The target was a cytosolic protein from Bacillaceae, possibly a single domain of it.

Target sequence: MKTYYDVQKFFRRFGIITYIGNREAEIELSLIELQSLKQEGVISDEDYYQCLGVLSYEKEMAIEKRSGKQ

Starting nanobody, numbered sequentially along the chain: DVQLVESGGGVVQPGGSLRLSCVASGYISGIRITGWYRQAPGKEREKVAHISVMDYTGYADSAKGRFTISRDESKNTVYLQMNSLRPEDTAAYYCRALDFGLRKGYWGQGTLVTVSS

Structure prediction before any mutation:
């Protein structure tokens, strides 16, 4: 699990689609869905942390882009 | 609203088999994950198995190799095939369905499984 696309593919296993057309909104929705899957016990800790790592990185990159960081 | 109705419970000898059914009705188009839980007397309710609308499955360690979850979309039904039953499997078995769009979970009424010699 390395990319945002990989997380989207992972969610499709459950019929969960997070595409909205706004990357920051998609990341936030994805974090909510990931937490729900974890809380219901339908994913392993390993998958949870791999997805969380990718989404956290994407969130940080989106914040830096919006703030104009070099 | 969603209604879940379980059936197929009963009394069986150790080593026997049962198939549980969970029929869903109502506004079911948003359900993404359906699973089976059980609660033995004096114990907390525990997850047994789950299945997604894409047929991805998962099992508790206590169920692996003995139980198989499956679904028939045409009948809006999820099954739990239980083989090699043990006295420790004696419990009320509950169906749970999860609608991620509405952020709601639903429970059935339960069906009793008793494994005794």
């Amino acid at each position: 699990m390395k990319t945002y696309y990989d997380v989207q593919k992972f969610f499709r296993r459950f019929g969960i689609i997070t595409y909205i057309g706004n990357r920051e909104a998609e990341i936030e929705l994805s974090l909510i869905e990931l937490q729900s899957l974890k809380q219901e016990g339908v994913i392993s800790d390993e998958d949870y942390y791999q997805c969380l790592g990718v989404l956290s990185y994407e969130k940080e990159m989106a914040i830096e882009k919006r703030s104009g960081k070099q | 609203d969603v209604q879940l109705v379980e059936s197929g419970g009963g009394v069986v000898q150790p080593g026997g088999s049962l198939r549980l059914s969970c029929v869903a009705s109502g506004y079911i188009s948003g359900i993404r994950i359906t699973g089976w839980y059980r609660q033995a007397p004096g114990k907390e309710r525990e997850k047994v198995a789950h299945i997604s609308v894409m047929d991805y499955t998962g099992y508790a360690d206590s169920a692996k190799g003995r139980f198989t979850i499956s679904r028939d979309e045409s009948k809006n039904t999820v099954y739990l095939q239980m083989n090699s039953l043990r006295p420790e499997d004696t419990a009320a078995y509950y169906c749970r369905a999860l609608d991620f769009g509405l952020r709601k979970g639903y429970w059935g009424q339960g069906t009793l499984v008793t494994v005794s010699s």

All structures and mutation effects described here were predicted by computation rather than measured.

Step 1 made H50K+R103K in the binder's CDR2 and CDR3, and the variant was predicted to bind far less tightly than the starting design. H50 had rested against target V42, and R103 had formed a salt bridge with target E33. With lysines at both positions, no reliable binding pose emerged, even though 103 kept its positive charge. The loss could not be assigned to either mutation alone, and the starting design remained the current lead.

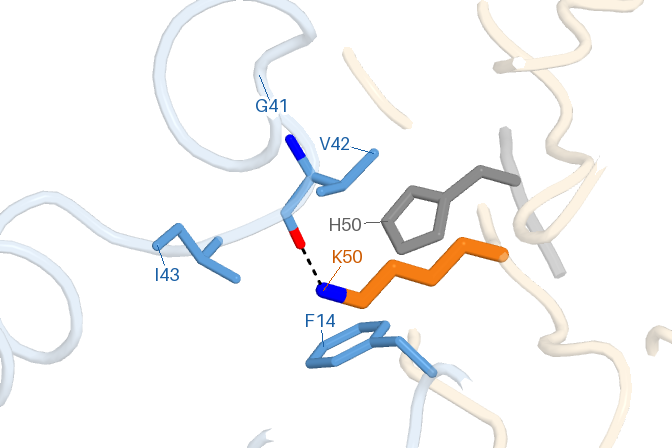
H50K near target F14, G41, V42 and I43, with the old side chain gray, the new one orange and target residues blue. Here and below, any dashes link polar atoms that lie close in one sampled model; the discussion ignores those that don't recur across predictions.

With S52T+Y56F installed in CDR2 in step 2, the design was expected to be a far inferior binder. S52 had hydrogen-bonded to the backbone of target R13 and touched target F14, while Y56 lay against that same arginine. The pair only added a methyl group and removed a hydroxyl, yet the binder could no longer be placed with confidence. It was dropped.

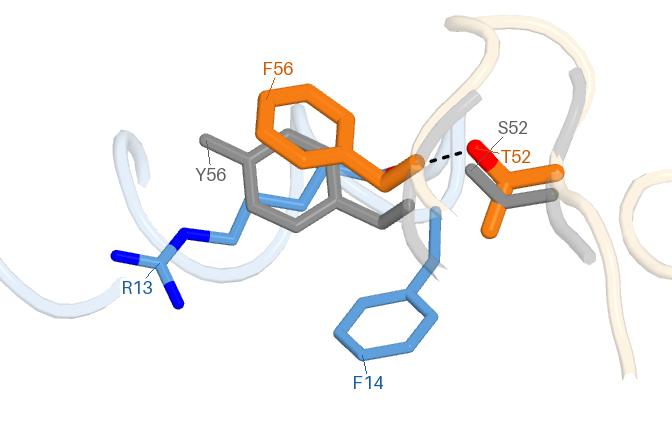
S52T+Y56F beside target R13 and F14.

When R32N was made in CDR1 in step 3, the binder was predicted to bind better. The arginine had touched target G15 and hydrogen-bonded to its backbone, whereas asparagine bonded to the backbone of both target F14 and G15. A short amide probably suited the exposed main chain where the target's helix gave way to a loop. This variant became the current lead.

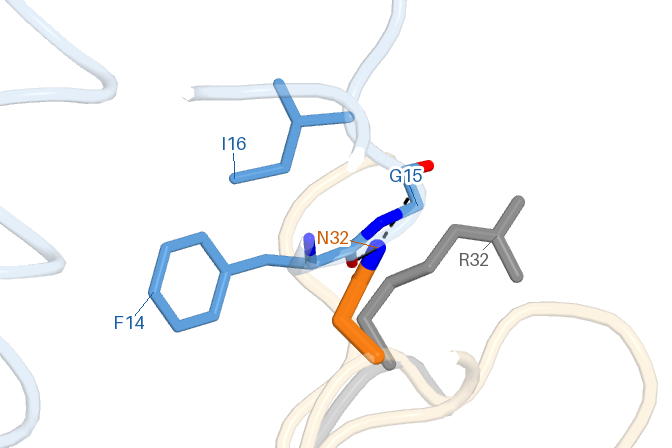
R32N beside target F14, G15 and I16.

Step 4, M54R+Y56S in CDR2, brought predicted affinity down. Both original side chains had leaned on target R13. The new R54 still did, and S56 hydrogen-bonded to it instead. Placing a positive charge beside an arginine or giving up the aromatic ring could each have been costly, but the step did not separate them. Neither mutation was kept.

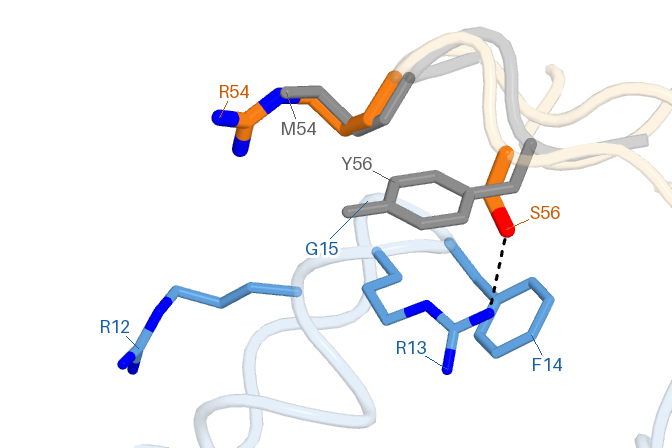
M54R+Y56S with target R12, R13, F14 and G15.

Step 5, Y56D, was probably a neutral change for predicted binding. The ring's contact with target R13 became a salt bridge, and binder F100 picked up a contact with target E33. Charge pairing may have roughly repaid the lost packing in this background. The current lead kept Y56.

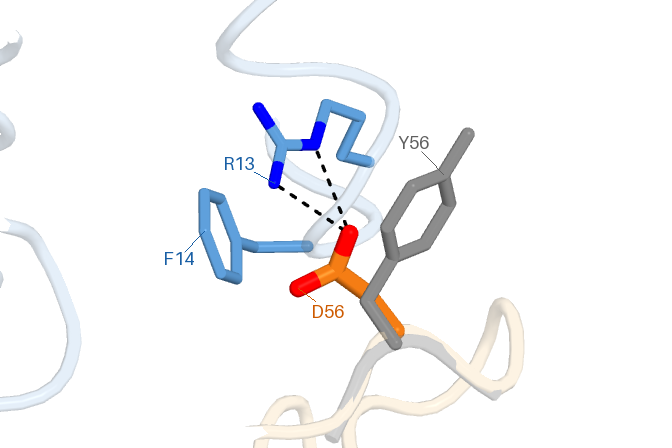
Y56D next to target R13 and F14.

Step 6, L98F in CDR3, was modelled as an improvement. Phenylalanine lay against target E40 as leucine had, and binder R103 gained a contact with target I32. The broader ring may have covered the glutamate's aliphatic stem more fully and helped seat CDR3 along the helix. L98F joined R32N in the current lead.

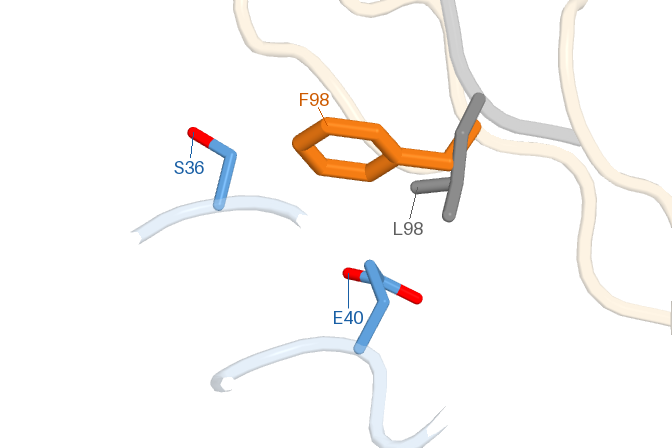
L98F alongside target S36 and E40.

The F100Y variant of step 7 was expected to bind far less tightly than the current lead. In CDR3, F100 had touched target I16, E33, S36 and L37, and tyrosine retained all but E33. The added hydroxyl may have been hard to fit into this partly nonpolar patch, although the modest change in contacts did not explain so large a drop. F100 stayed.

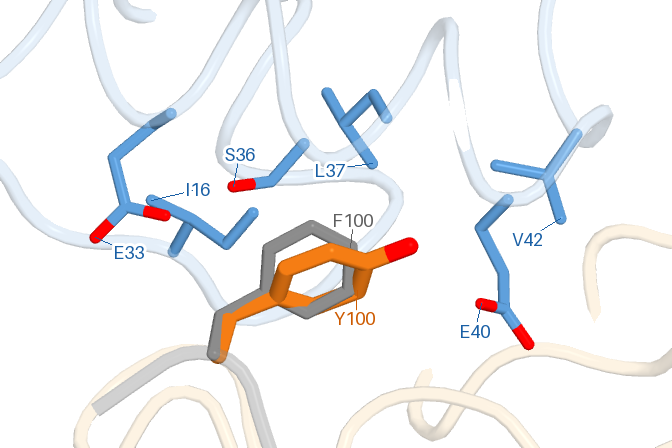
F100Y among target I16, E33, S36 and L37.

With F100W in place in step 8, the design was computed to be a much poorer binder. Tryptophan kept the phenylalanine's contacts and added a hydrogen bond to target E33. Elsewhere, binder H50 gained a hydrogen bond to the backbone of target V42, while binder R103 lost touch with target I32. Together with the tyrosine result, this suggested that extra bulk at 100 was unwelcome even when it brought new hydrogen bonds. The current lead was unchanged.

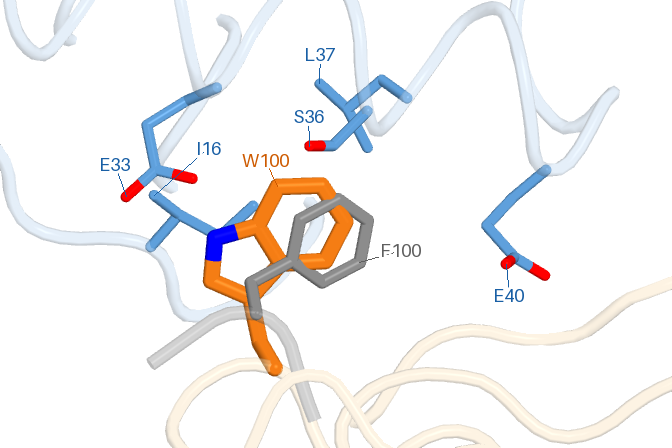
F100W among target I16, E33, S36, L37 and E40.

When Y56F+F100D was made in step 9, predicted binding improved. F56 rested on target R13 as tyrosine had. D100 kept the contact with target I16 and hydrogen-bonded to target S36, but gave up the ring's packing against target E33 and L37 and put its negative charge near that glutamate. Binder R103 also lost its contact with target I32.

The new hydrogen bond may have helped, but these mixed changes did not readily explain the gain, and neither mutation could take the credit alone. Both entered the current lead. The tolerance of F56 here also pointed to S52T as the likelier problem in step 2, though the backgrounds differed.

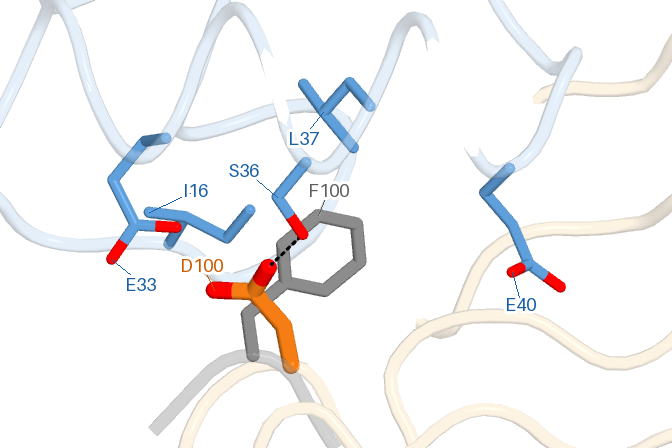
F100D with target I16, E33, S36, L37 and E40.

Step 10, F56I, was modelled as a large setback and was discarded. The ring had lain against target R13, and with isoleucine no dependable pose was found. A flat aromatic face can cover an arginine in a way that a branched aliphatic group cannot, so hydrophobicity alone was apparently not enough.

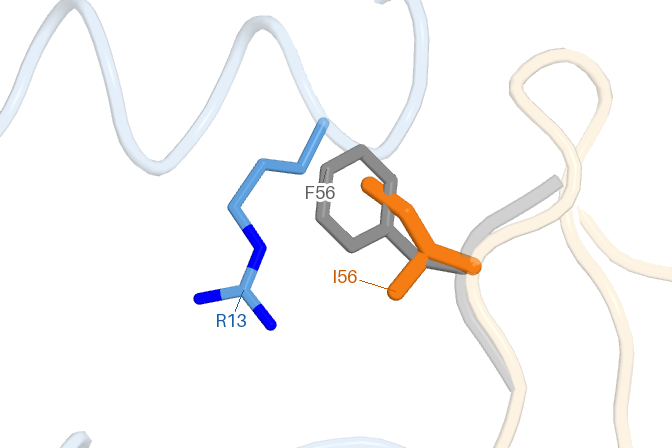
F56I beside target R13, with the variant laid onto the earlier design's pose.

The H50L+V53T variant of step 11, altered in CDR2, was predicted to hold the target far more weakly. L50 still met target V42, as histidine had. V53 had only grazed target F14 and G15, and T53 made no consistent contact. The binder shifted on the target, and its D100 lost the hydrogen bond to target S36. One or both of the original residues may therefore have helped set the binding orientation, and both were retained.

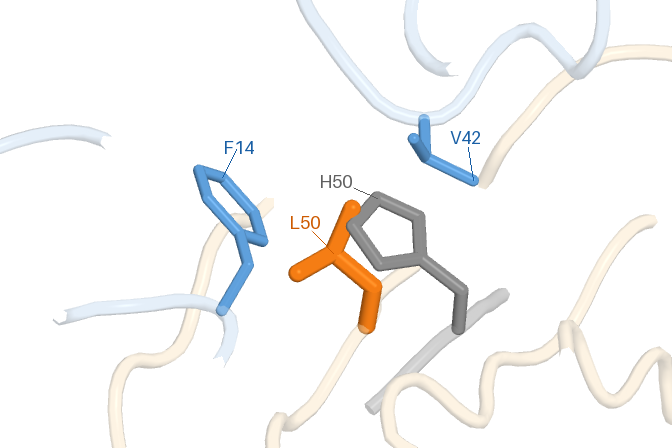
H50L near target F14 and V42.

With F56D installed in step 12, the design was expected to be a far inferior binder. The ring that had covered target R13 was gone, and no convincing complex formed in the prediction. Aspartate had been tolerated here in step 5, before the binder carried F98 and D100, so its effect appeared to depend on the rest of the interface. The current lead kept F56.

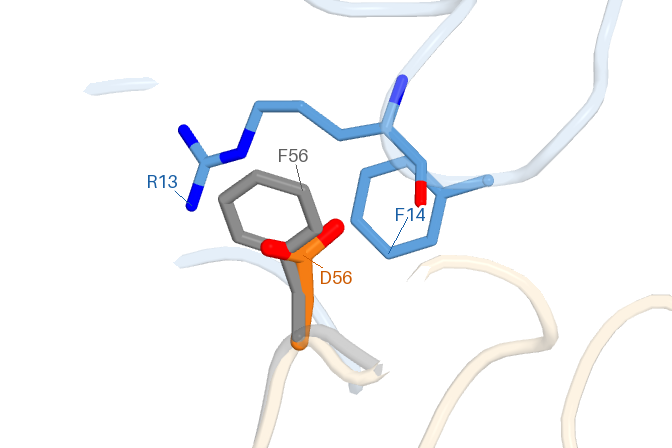
F56D near target R13 and F14, superimposed on the earlier design's pose.

When N32M was made in step 13, the binder was predicted to bind much worse. In the current lead, N32 hydrogen-bonded to the backbone of target F14, while the methionine variant had no well-defined pose. Methionine's side chain cannot donate a hydrogen bond, which both asparagine and the original arginine could. That difference probably mattered, and N32 stayed.

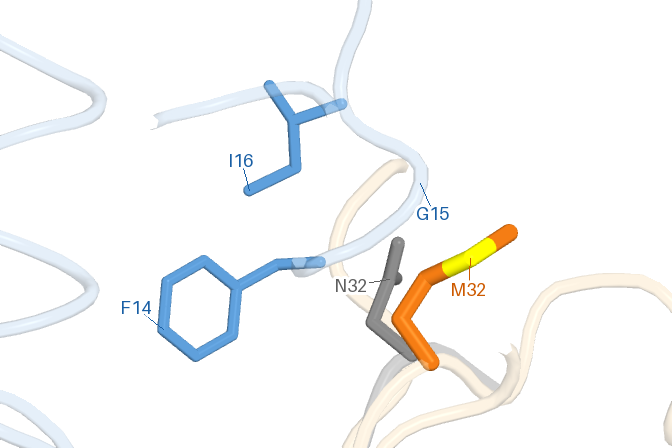
N32M near target F14, G15 and I16, overlaid on the earlier design's pose.

Step 14, N32E, sent computed affinity sharply down and was not kept. Again no trustworthy pose replaced the one in which N32 bonded to target F14. Glutamate is polar, but its charged side chain is no donor and would be unfavorable near backbone carbonyls. This supported the inference that position 32 needed a donor specifically.

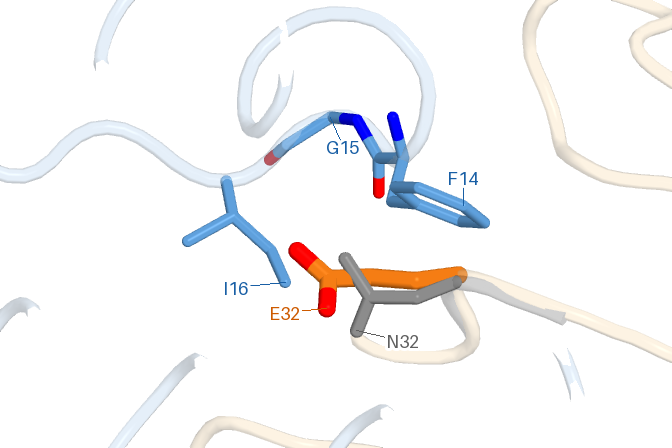
N32E with target F14, G15 and I16, shown in the earlier design's pose.

Step 15, S52E, gave what was probably a much worse binder, according to the prediction. Serine had sat against target F14 while bonding to the backbone of target R13, and the glutamate variant could not be placed reliably. So close an approach to the main chain likely left little room for a long, charged group. S52 was retained.

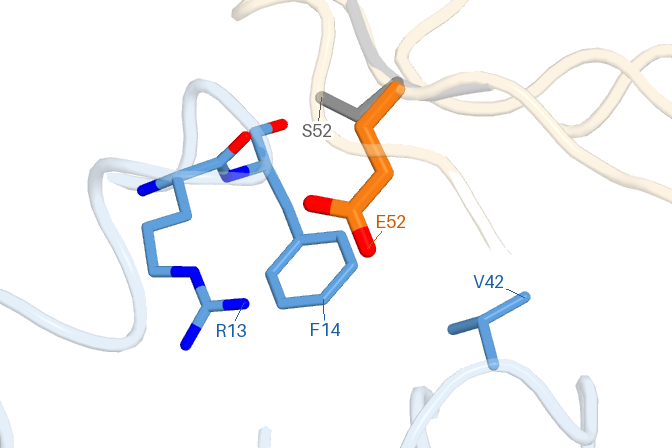
S52E near target R13, F14 and V42, laid onto the earlier design's pose.

Step 16, R103L in CDR3, was a severe predicted setback. Leucine could not replace the salt bridge to target E33, and the binding pose became uncertain. The arginine may also have eased the repulsion between that glutamate and binder D100. Unlike step 1, this step isolated position 103, and the current lead kept its arginine.

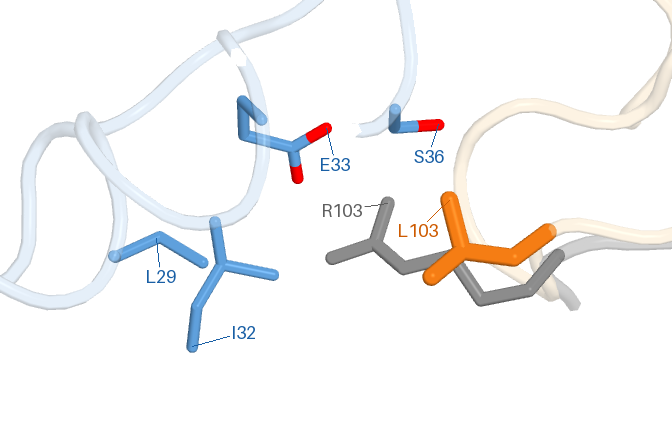
R103L with target L29, I32, E33 and S36, superimposed on the earlier design's pose.

The I33V+F98V variant of step 17 was expected to bind far less tightly. Binder I33 in CDR1 had contacted target F14 and V42, and binder F98 had covered target E40. With both shortened, no credible pose remained. Lost nonpolar contact was a plausible cause, but each mutation's share was unknown. Neither was carried forward.

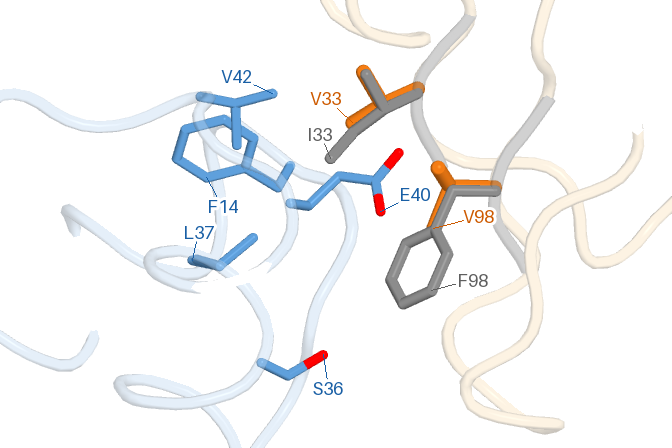
I33V+F98V with target F14, S36, L37, E40 and V42, overlaid on the earlier design's pose.

With S52D in place in step 18, the design was modelled as a far weaker binder and was set aside. Serine's hydroxyl was gone from the spot where it had met target R13 and F14, and the binder had no secure placement. Shortening the acid relative to glutamate offered no rescue, suggesting that the site disfavored negative charge, anything larger than serine, or both.

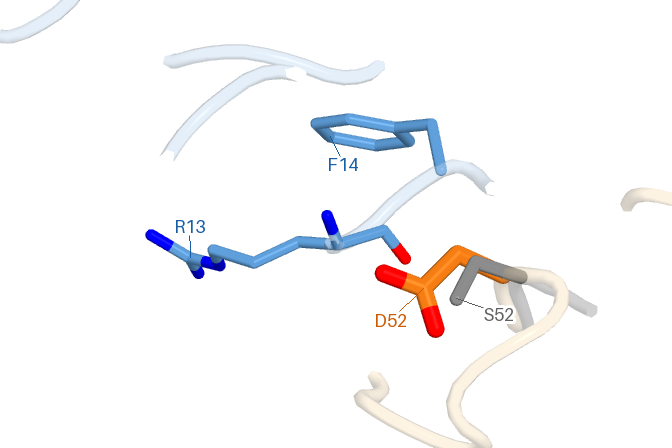
S52D beside target R13 and F14, shown in the earlier design's pose.

When D100E was made in step 19, predicted binding became much worse. Glutamate preserved the aspartate's contact with target I16 and its hydrogen bond to target S36, but now also pressed against target E33. The extra methylene probably turned a tolerable proximity of like charges into a costly one. The current lead kept D100.

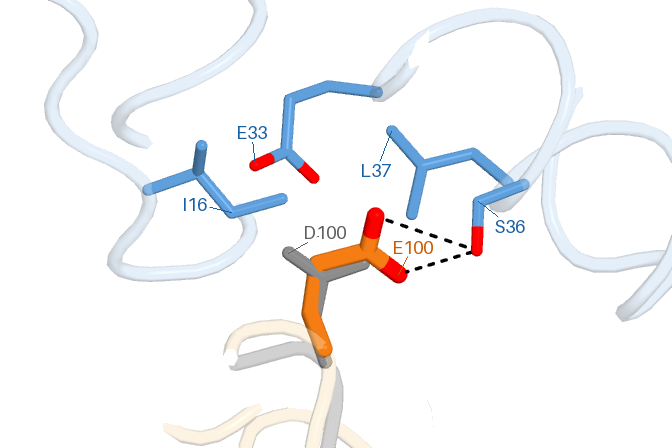
D100E among target I16, E33, S36 and L37.

The best design overall was the one from step 9, carrying R32N+Y56F+L98F+F100D. It was predicted to bind far better than the starting nanobody, and its interface was modelled with confidence.

Final sequence: DVQLVESGGGVVQPGGSLRLSCVASGYISGINITGWYRQAPGKEREKVAHISVMDFTGYADSAKGRFTISRDESKNTVYLQMNSLRPEDTAAYYCRAFDDGLRKGYWGQGTLVTVSS

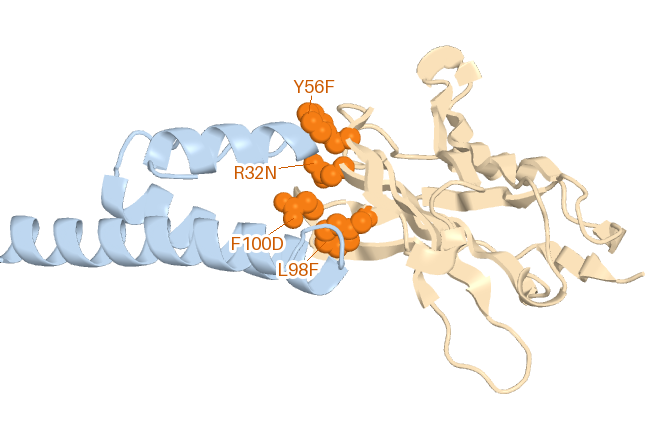
The whole final complex, with the target pale blue, the binder pale orange and the side chains that differ from the start as orange spheres.

Around target R13 to G15, the predictions favored compact binder side chains able to hydrogen-bond to the backbone: asparagine at 32 and serine at 52. Methionine or glutamate at 32 and either acid at 52 were strongly disfavored. Target R13 was best covered by binder M54 and an aromatic ring at 56, where isoleucine fared badly and aspartate was tolerated only in an earlier background. Binder I33 and H50 covered target V42 and looked worth keeping, although each was changed only as part of a pair.

Along the helix from target E33 to E40, the predictions favored arginine at binder 103 to pair with the first of those glutamates, and phenylalanine at binder 98 to lie on the second. Binder R96, bridging to target E40, and framework K47, bonding to the backbone of target G41, were never varied. Binder position 100 accepted phenylalanine or, alongside F56, a short aspartate reaching target S36, but not the larger tyrosine, tryptophan or glutamate. Overall, the predictions favored a close match of size and shape, and neither a conservative substitution nor an added hydrogen bond was dependably safe.